Student: The target is the sigma 54 modulation protein / S30EA ribosomal protein from an unclassified Candidatus Accumulibacter, possibly just one domain.

Target sequence: MRMKIQIQIQVISLPRAAALRRHASAQIKAALLRFPDIVESVSVQLSDITGPDRGGVDKLCRTVIRFRHSALWLIEELGSDMHQVIDRAANRVQECVSRQASCRPT

Starting nanobody, numbered sequentially: QVQLQESGGGLVQPGGSLRLSCAASGSISSLYFNGWYRQTPGNQRELVATILASGRTVYADSLKGRFTISRENAENTVYLQMNSLKPEDTAIYYCKYETVSRFAFFLEYWGQGTQVTVSS

The predicted pose of the binder on its target:
Amino acid sequence: MRMKIQIQIQVISLPRAAALRRHASAQIKAALLRFPDIVESVSVQLSDITGPDRGGVDKLCRTVIRFRHSALWLIEELGSDMHQVIDRAANRVQECVSRQASCRPT
Amino acid sequence: QVQLQESGGGLVQPGGSLRLSCAASGSISSLYFNGWYRQTPGNQRELVATILASGRTVYADSLKGRFTISRENAENTVYLQMNSLKPEDTAIYYCKYETVSRFAFFLEYWGQGTQVTVSS
Repeated sequence: MRMKIQIQIQVISLPRAAALRRHASAQIKAALLRFPDIVESVSVQLSDITGPDRGGVDKLCRTVIRFRHSALWLIEELGSDMHQVIDRAANRVQECVSRQASCRPT
Repeated sequence: QVQLQESGGGLVQPGGSLRLSCAASGSISSLYFNGWYRQTPGNQRELVATILASGRTVYADSLKGRFTISRENAENTVYLQMNSLKPEDTAIYYCKYETVSRFAFFLEYWGQGTQVTVSS
């Protein structure tokens, strides 16, 4: 039986929030594709931690993975371009989930 | 819930130093993040420094090199060391504690603020 994964995306102090939500959702869904049965939920917070009108390394993506065995895993990515930050976070989600699936013995 | 106790503010001369403290108590999560913000009258609250769960630190560009955020996990306390203080650093300083609930909400808590005044 295939179980639905809950994905929640919060955008704080960033323009074009709907586009960011769509991009993050797509990237997270792709990251979970190979191991959909071990993840219960993924919560993502996208923020500009220095506020608007600031450049530099201030775009933060916090991702919490809740596995069905109740473990929580945190992934934090920080950078200057939110799309690149999201992509790096999704790659790390995929790596984390793959390791968890590989380390689950019978 | 979480209560935050801020201390260490006050009046200091230009070039002086202060160390702010923010102790968290209550239902403390092992998965948390800390920050220091400041606010001057008529302006929005702005980031001073944050420390991520990994221990990585981020500073506002104009403050880098003068201020240092650190965390003492055994006492659930975050610090802001403020050196080479200037009159423009005069503000109310707030600590922030952030966490994630088991219901996938990101939660934040703020201290009441502590005044820092840099004046001759």

Tutor: All structures and binding effects here are inferred by computation, not observed.

Student: The first step is p.Phe103Leu, in the binder's CDR3, where Phe103 has no steady target contact. Is predicted binding tighter or looser?

Tutor: Tighter, so this becomes the incumbent, our best design so far. Leu103 only grazes target Ser41 and Arg66, while binder Leu31 gains packing on target Leu72. The benefit may be indirect, since the new side chain touches so little.

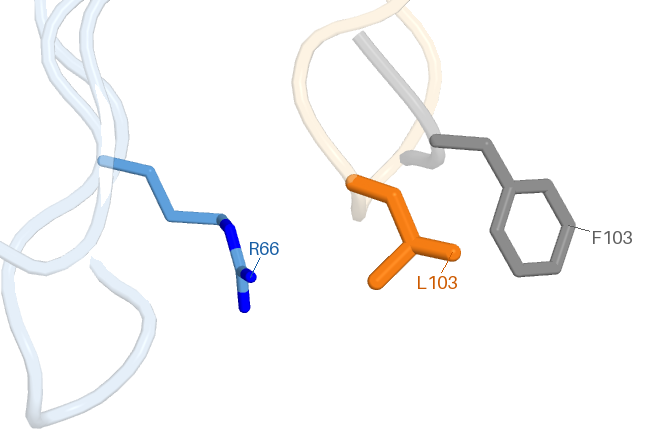
p.Phe103Leu near target Arg66, with the old side chain gray, the new one orange and target residues blue. Dashes in these pictures mark polar contacts in a single prediction; the discussion ignores those that don't recur across predictions.

Student: Next come p.Val100Ile, p.Arg102Phe and p.Ala104Leu, all in CDR3. Val100 and Ala104 rest on target Val64, Ala104's backbone hydrogen-bonds to target Ser43, and Arg102 brushes target Arg66 and Leu72. Is binding better?

Tutor: It is predicted to be about the same, so the incumbent stays. Ile100 keeps Val64, and Phe102 makes a backbone bond to Arg66. Leu104 keeps its bond and trades Val64 for packing on target Ser41, Ser43, Arg66 and Leu72. More contact need not mean a better design.

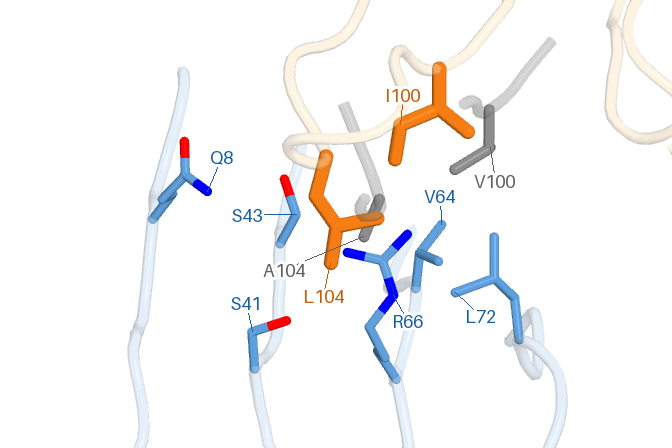
p.Ala104Leu and p.Val100Ile beside target Ser43, Val64 and Arg66.

Student: Would p.Phe33Trp, p.Ser101Thr and p.Leu103Phe leave binding unaffected? Phe33, in CDR1, lies against target Arg62, Leu74 and Glu76. Ser101 skims target Leu72, and Leu103 skims Ser41 and Arg66.

Tutor: No, predicted binding rises, and all three carry forward. Trp33 covers Arg62 and Leu74, Thr101 still skims Leu72, and Phe103 packs on Arg66. Binder Glu98 loses its salt bridge to Arg62. Tryptophan's broad ring may suit the arginine and leucine, but this step cannot apportion credit.

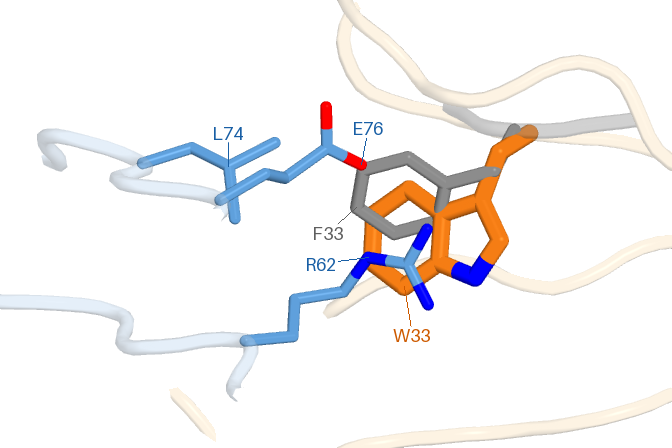
p.Phe33Trp against target Arg62, Leu74 and Glu76.

Student: Could p.Leu31Trp, p.Arg56Phe and p.Phe106Thr boost affinity? Leu31 in CDR1 touches target Leu74, and Arg56 in CDR2 touches target Leu78. Phe106 in CDR3 spans target strand residues Ser43, Val44, Gln45, Arg62 and Val64.

Tutor: No, predicted affinity falls sharply. Trp31 spreads over target Leu72, Trp73 and Leu74, and Phe56 keeps Leu78, but Thr106 merely brushes Gln45. Losing the ring at 106 is the likeliest cause, though it is not isolated here.

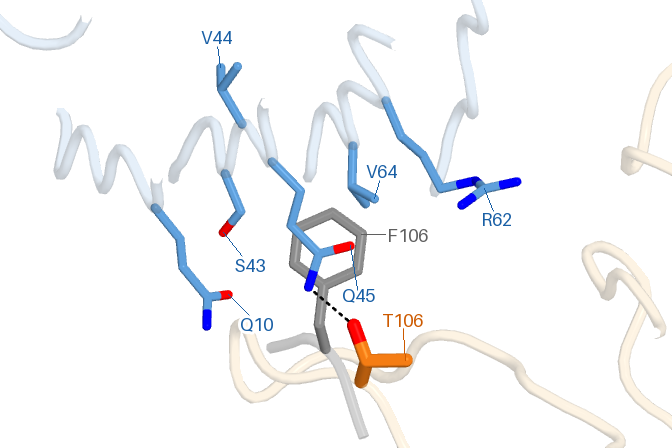
p.Phe106Thr facing target Ser43, Val44, Gln45, Arg62 and Val64.

Student: Does the binder gain or lose affinity with p.Trp33Tyr, p.Ala104Val and p.Phe106Pro? Trp33 covers target Arg62 and Leu74, Ala104 holds Ser43 and Val64, and Phe106 spans its strand patch.

Tutor: It loses heavily in the prediction. Tyr33 adds target Glu76, but Val104 gives up the Ser43 bond and Val64 packing, and Pro106 only grazes target Gln10 and Gln45. CDR3 probably no longer lies snugly against the strands.

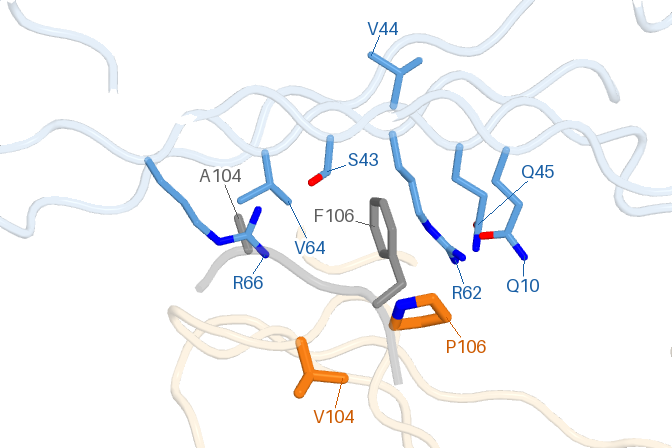
p.Phe106Pro and p.Ala104Val near target Ser43, Gln45 and Val64.

Student: Are p.Ser54Met, p.Arg56Gly and p.Phe103Met favourable or unfavourable? Ser54, in CDR2, bonds through its backbone to target Glu76. Arg56 leans on target Leu78, and Phe103 on Arg66.

Tutor: Unfavourable, as modelled. Met54 and Met103 preserve those contacts, but Gly56 has no side chain to reach Leu78, and binder Glu46 loses its salt bridge to target Arg54. Either loss could contribute.

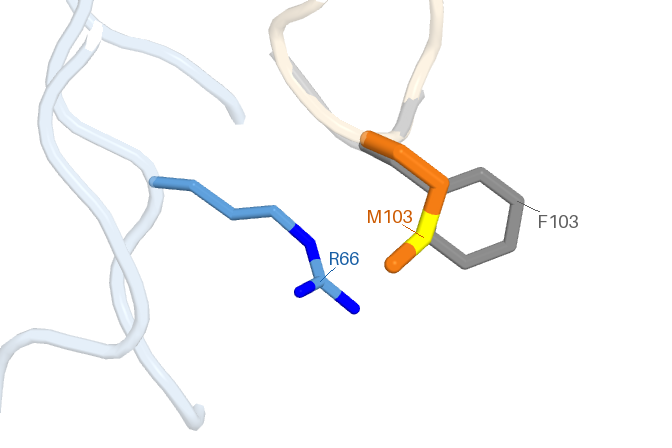
p.Phe103Met beside target Arg66.

Student: With p.Leu52Met, p.Phe103Leu and p.Phe105Glu, is binding tighter or looser than the incumbent's? Leu52 in CDR2 contacts target Leu60 and Glu76, Phe103 contacts Arg66, and Phe105 in CDR3 brushes target Gln8.

Tutor: Tighter by prediction, making this the new incumbent. Met52 keeps only Glu76, Leu103 grazes Arg66, and Glu105 has no steady partner. The contacts don't explain the gain. Replacing a little-used hydrophobic ring with a charged group may help, but that is conjecture.

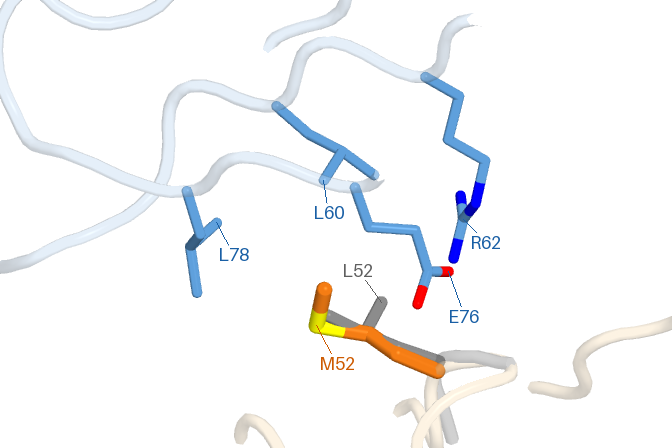
p.Leu52Met among target Leu60, Arg62, Glu76 and Leu78.

Student: Is binding better after p.Trp33Tyr, p.Met52Leu and p.Arg102Tyr? Trp33 sits on target Arg62 and Leu74, Met52 sits on Glu76, and Arg102 just reaches Arg66 and Leu72.

Tutor: No, it is predicted to be far worse. Tyr33 adds Glu76, Leu52 regains target Leu60, and Tyr102 forms a backbone bond to Arg66, although binder Phe106 slips off target Val44. Tyr33 also appeared in an earlier large drop, which makes it a suspect without isolating it.

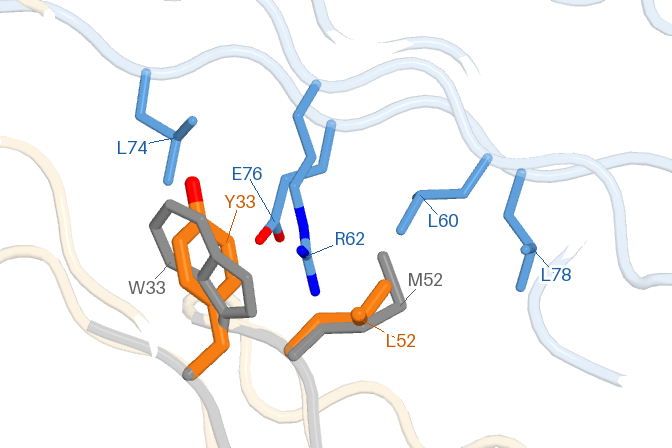
p.Trp33Tyr and p.Met52Leu near target Leu60, Arg62, Leu74 and Glu76.

Student: Would p.Phe106Asn alone leave binding unaffected? The ring it removes covers target Ser43, Val44, Gln45, Arg62 and Val64.

Tutor: No, computed binding drops steeply. Asn106 makes only glancing contact with target Gln10 and Gln45, and binder Ala104 loses its bond to Ser43. This single mutation shows that position 106 matters. A small polar amide apparently cannot replace a flat, nonpolar ring.

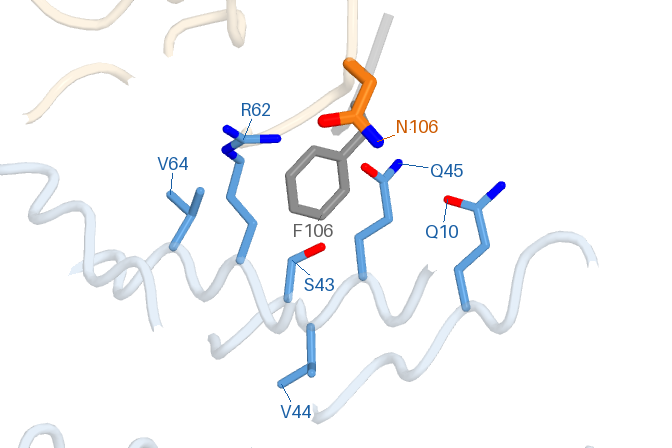
p.Phe106Asn facing target Gln10, Ser43, Gln45 and Val64.

Student: Could p.Met52Asn, p.Leu103Val and p.Ala104Ile boost affinity? Met52 meets target Glu76, Leu103 skims Arg66, and Ala104 holds Ser43 and Val64.

Tutor: No, the prediction is far worse, and the binder's placement is too uncertain to read contacts. Valine and isoleucine branch next to the backbone, which might distort CDR3. That would fit the setback involving Val104 and the tolerance of Leu104, but Asn52 could also be responsible.

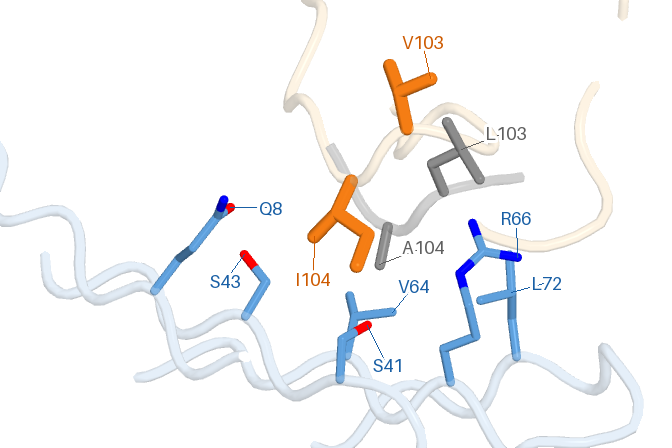
p.Ala104Ile and p.Leu103Val, with target Ser43, Val64 and Arg66.

Student: Does p.Phe106Trp gain or lose affinity? It puts a larger ring where Phe106 covers target Ser43 through Gln45, Arg62 and Val64.

Tutor: It loses a great deal of predicted affinity. Trp106 retains most of the patch, adds target Gln10 and hydrogen-bonds to Val44's backbone. Yet both it and binder Ala104 lose Val64, and binder Ser54 loses its bond to target Glu76. The extra bulk seems to shift the interface, so being aromatic is not enough.

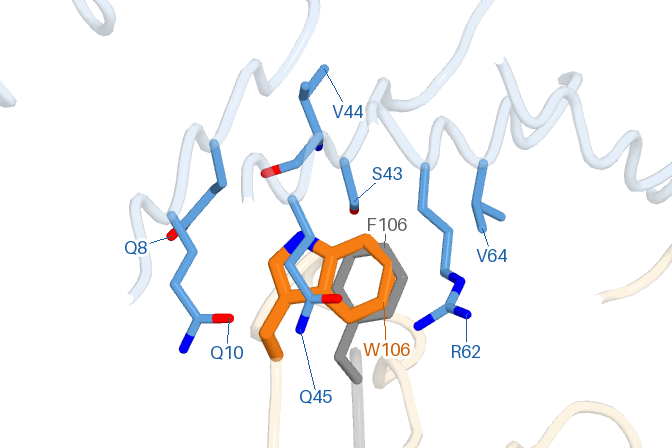
p.Phe106Trp beside target Gln10, Val44, Gln45, Arg62 and Val64.

Student: Are p.Trp33Phe, p.Ala53Leu and p.Arg56Pro favourable or unfavourable? Trp33 covers target Arg62 and Leu74, Ala53 in CDR2 makes a backbone bond to target Glu76, and Arg56 touches Leu78.

Tutor: Strongly unfavourable in the model. Phe33 adds Glu76, and Leu53 keeps its bond while reaching Leu74, but Pro56 abandons Leu78. The smaller ring at 33 or a proline constraining CDR2 could be the cause.

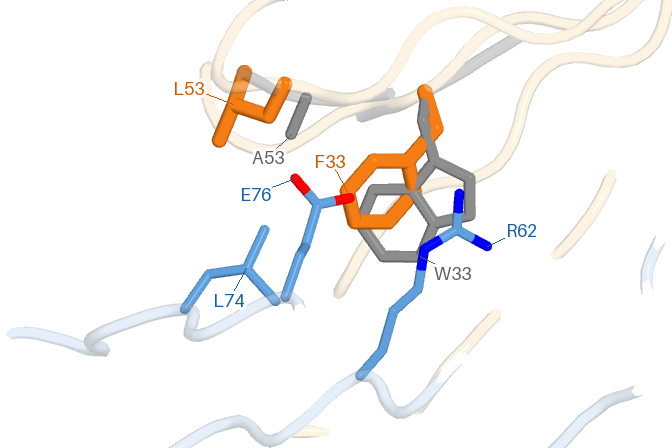
p.Trp33Phe and p.Ala53Leu near target Arg62, Leu74 and Glu76.

Student: Ser54 hydrogen-bonds to target Glu76 through its backbone. Does p.Ser54Gly bind more tightly or more loosely?

Tutor: Neither; predicted binding is about level, and the incumbent stays. Gly54 makes the same bond, suggesting that the serine side chain contributes little.

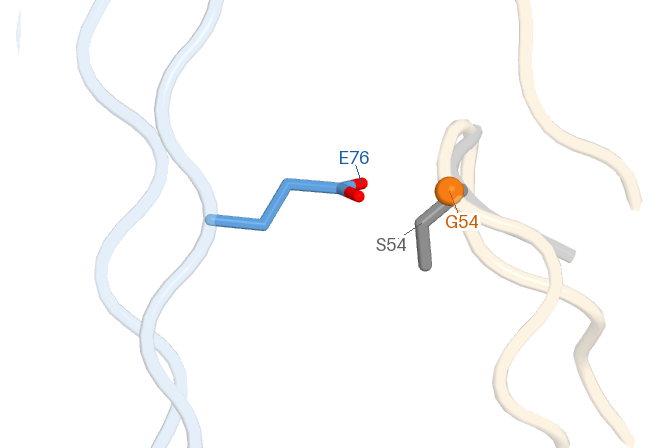
p.Ser54Gly beside target Glu76.

Student: Is binding better after p.Ser54Lys, p.Val58Thr and p.Val100Leu? Ser54 bonds to target Glu76, Val58 in CDR2 rests on target loop residue Ile49, and Val100 rests on Val64.

Tutor: No, it is expected to be much worse. Thr58 and Leu100 keep their partners, but Lys54 ends up near target Arg92, and binder residues 53 and 54 both lose their backbone bonds to Glu76. Repulsion between positive charges is a plausible, unisolated cause.

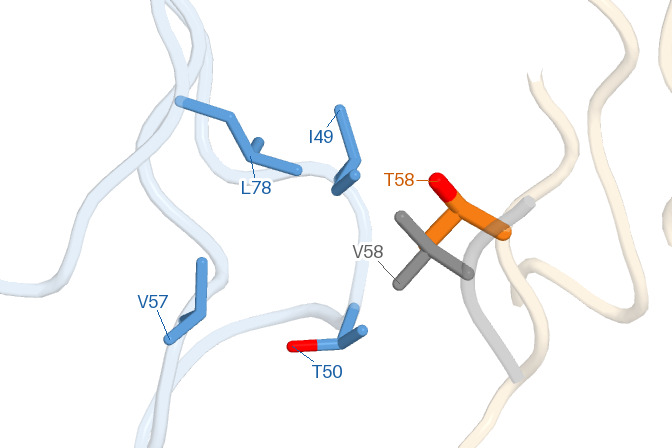
p.Val58Thr near target Ile49, Thr50, Val57 and Leu78.

Student: Would p.Leu31Gln, p.Thr50Ser and p.Phe106Val leave binding unaffected? Leu31 lies on target Leu72 and Leu74, binder Thr50 in CDR2 brushes target Ile49, and Phe106 covers its strand patch.

Tutor: No, predicted binding falls a long way. Gln31 keeps only Leu74, Ser50 has no steady contact, and Val106 scarcely reaches target Gln45. Valine is nonpolar but probably too short, in line with the other small replacements at 106.

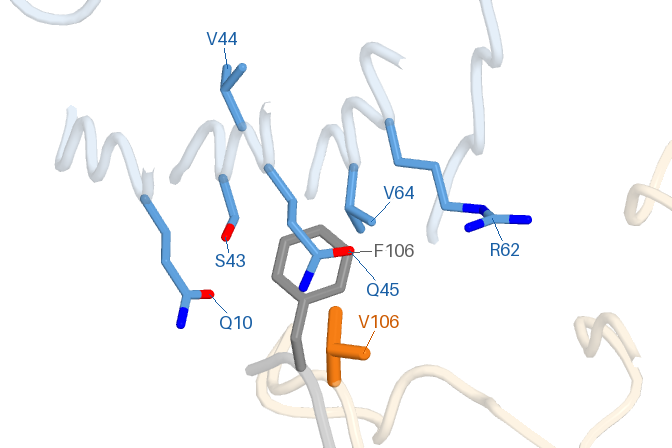
p.Phe106Val facing target Ser43, Val44, Gln45, Arg62 and Val64.

Student: Could p.Trp33Ser boost affinity? Trp33 lies across target Arg62 and Leu74.

Tutor: No, modelled affinity is greatly reduced. Ser33 only brushes Arg62 and Glu76, and binder Ser54 loses its Glu76 bond. This isolates position 33, whose ring probably both covers the target surface and helps position CDR2.

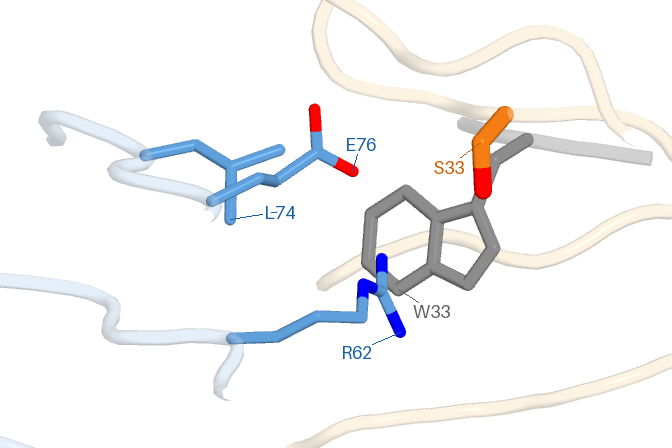
p.Trp33Ser near target Arg62, Leu74 and Glu76.

Student: Which design is best overall?

Tutor: The incumbent from step seven, which carries p.Phe33Trp, p.Leu52Met, p.Ser101Thr, p.Phe103Leu and p.Phe105Glu. It is predicted to bind far better than the start, with a confidently modelled interface.

Final sequence: QVQLQESGGGLVQPGGSLRLSCAASGSISSLYWNGWYRQTPGNQRELVATIMASGRTVYADSLKGRFTISRENAENTVYLQMNSLKPEDTAIYYCKYETVTRLAEFLEYWGQGTQVTVSS

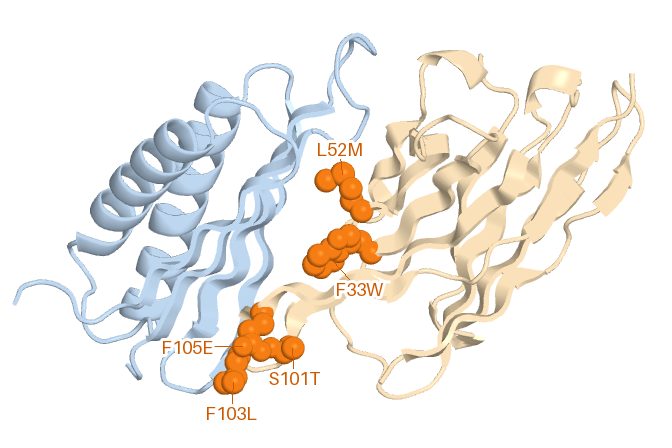
The final complex, with the target pale blue, the binder pale orange and side chains that differ from the start as orange spheres.

Student: What does this target want from a binder?

Tutor: The predictions favor two aromatic anchors on its strands: Phe106 over target Ser43 through Gln45, Arg62 and Val64, and Trp33 over Arg62 and Leu74. Around them, the best design sets nonpolar Leu31 on target Leu72 and Leu74, Val100 and Ala104 on Val64, and Val58 on Ile49. Met52 meets target Glu76, Arg56 reaches Leu78, and framework residues Glu46 and Leu47 engage target Arg54 and Thr50. Backbone bonds run from binder 53 and 54 to Glu76, and from 104 to Ser43. Positions 103 and 105 need little contact.

The predictions argue most clearly against replacing Phe106, even with tryptophan, or shrinking Trp33 to serine. On weaker evidence from combined mutations, they also disfavor smaller rings at 33, lysine at 54, glycine or proline at 56, and valine or isoleucine at 104.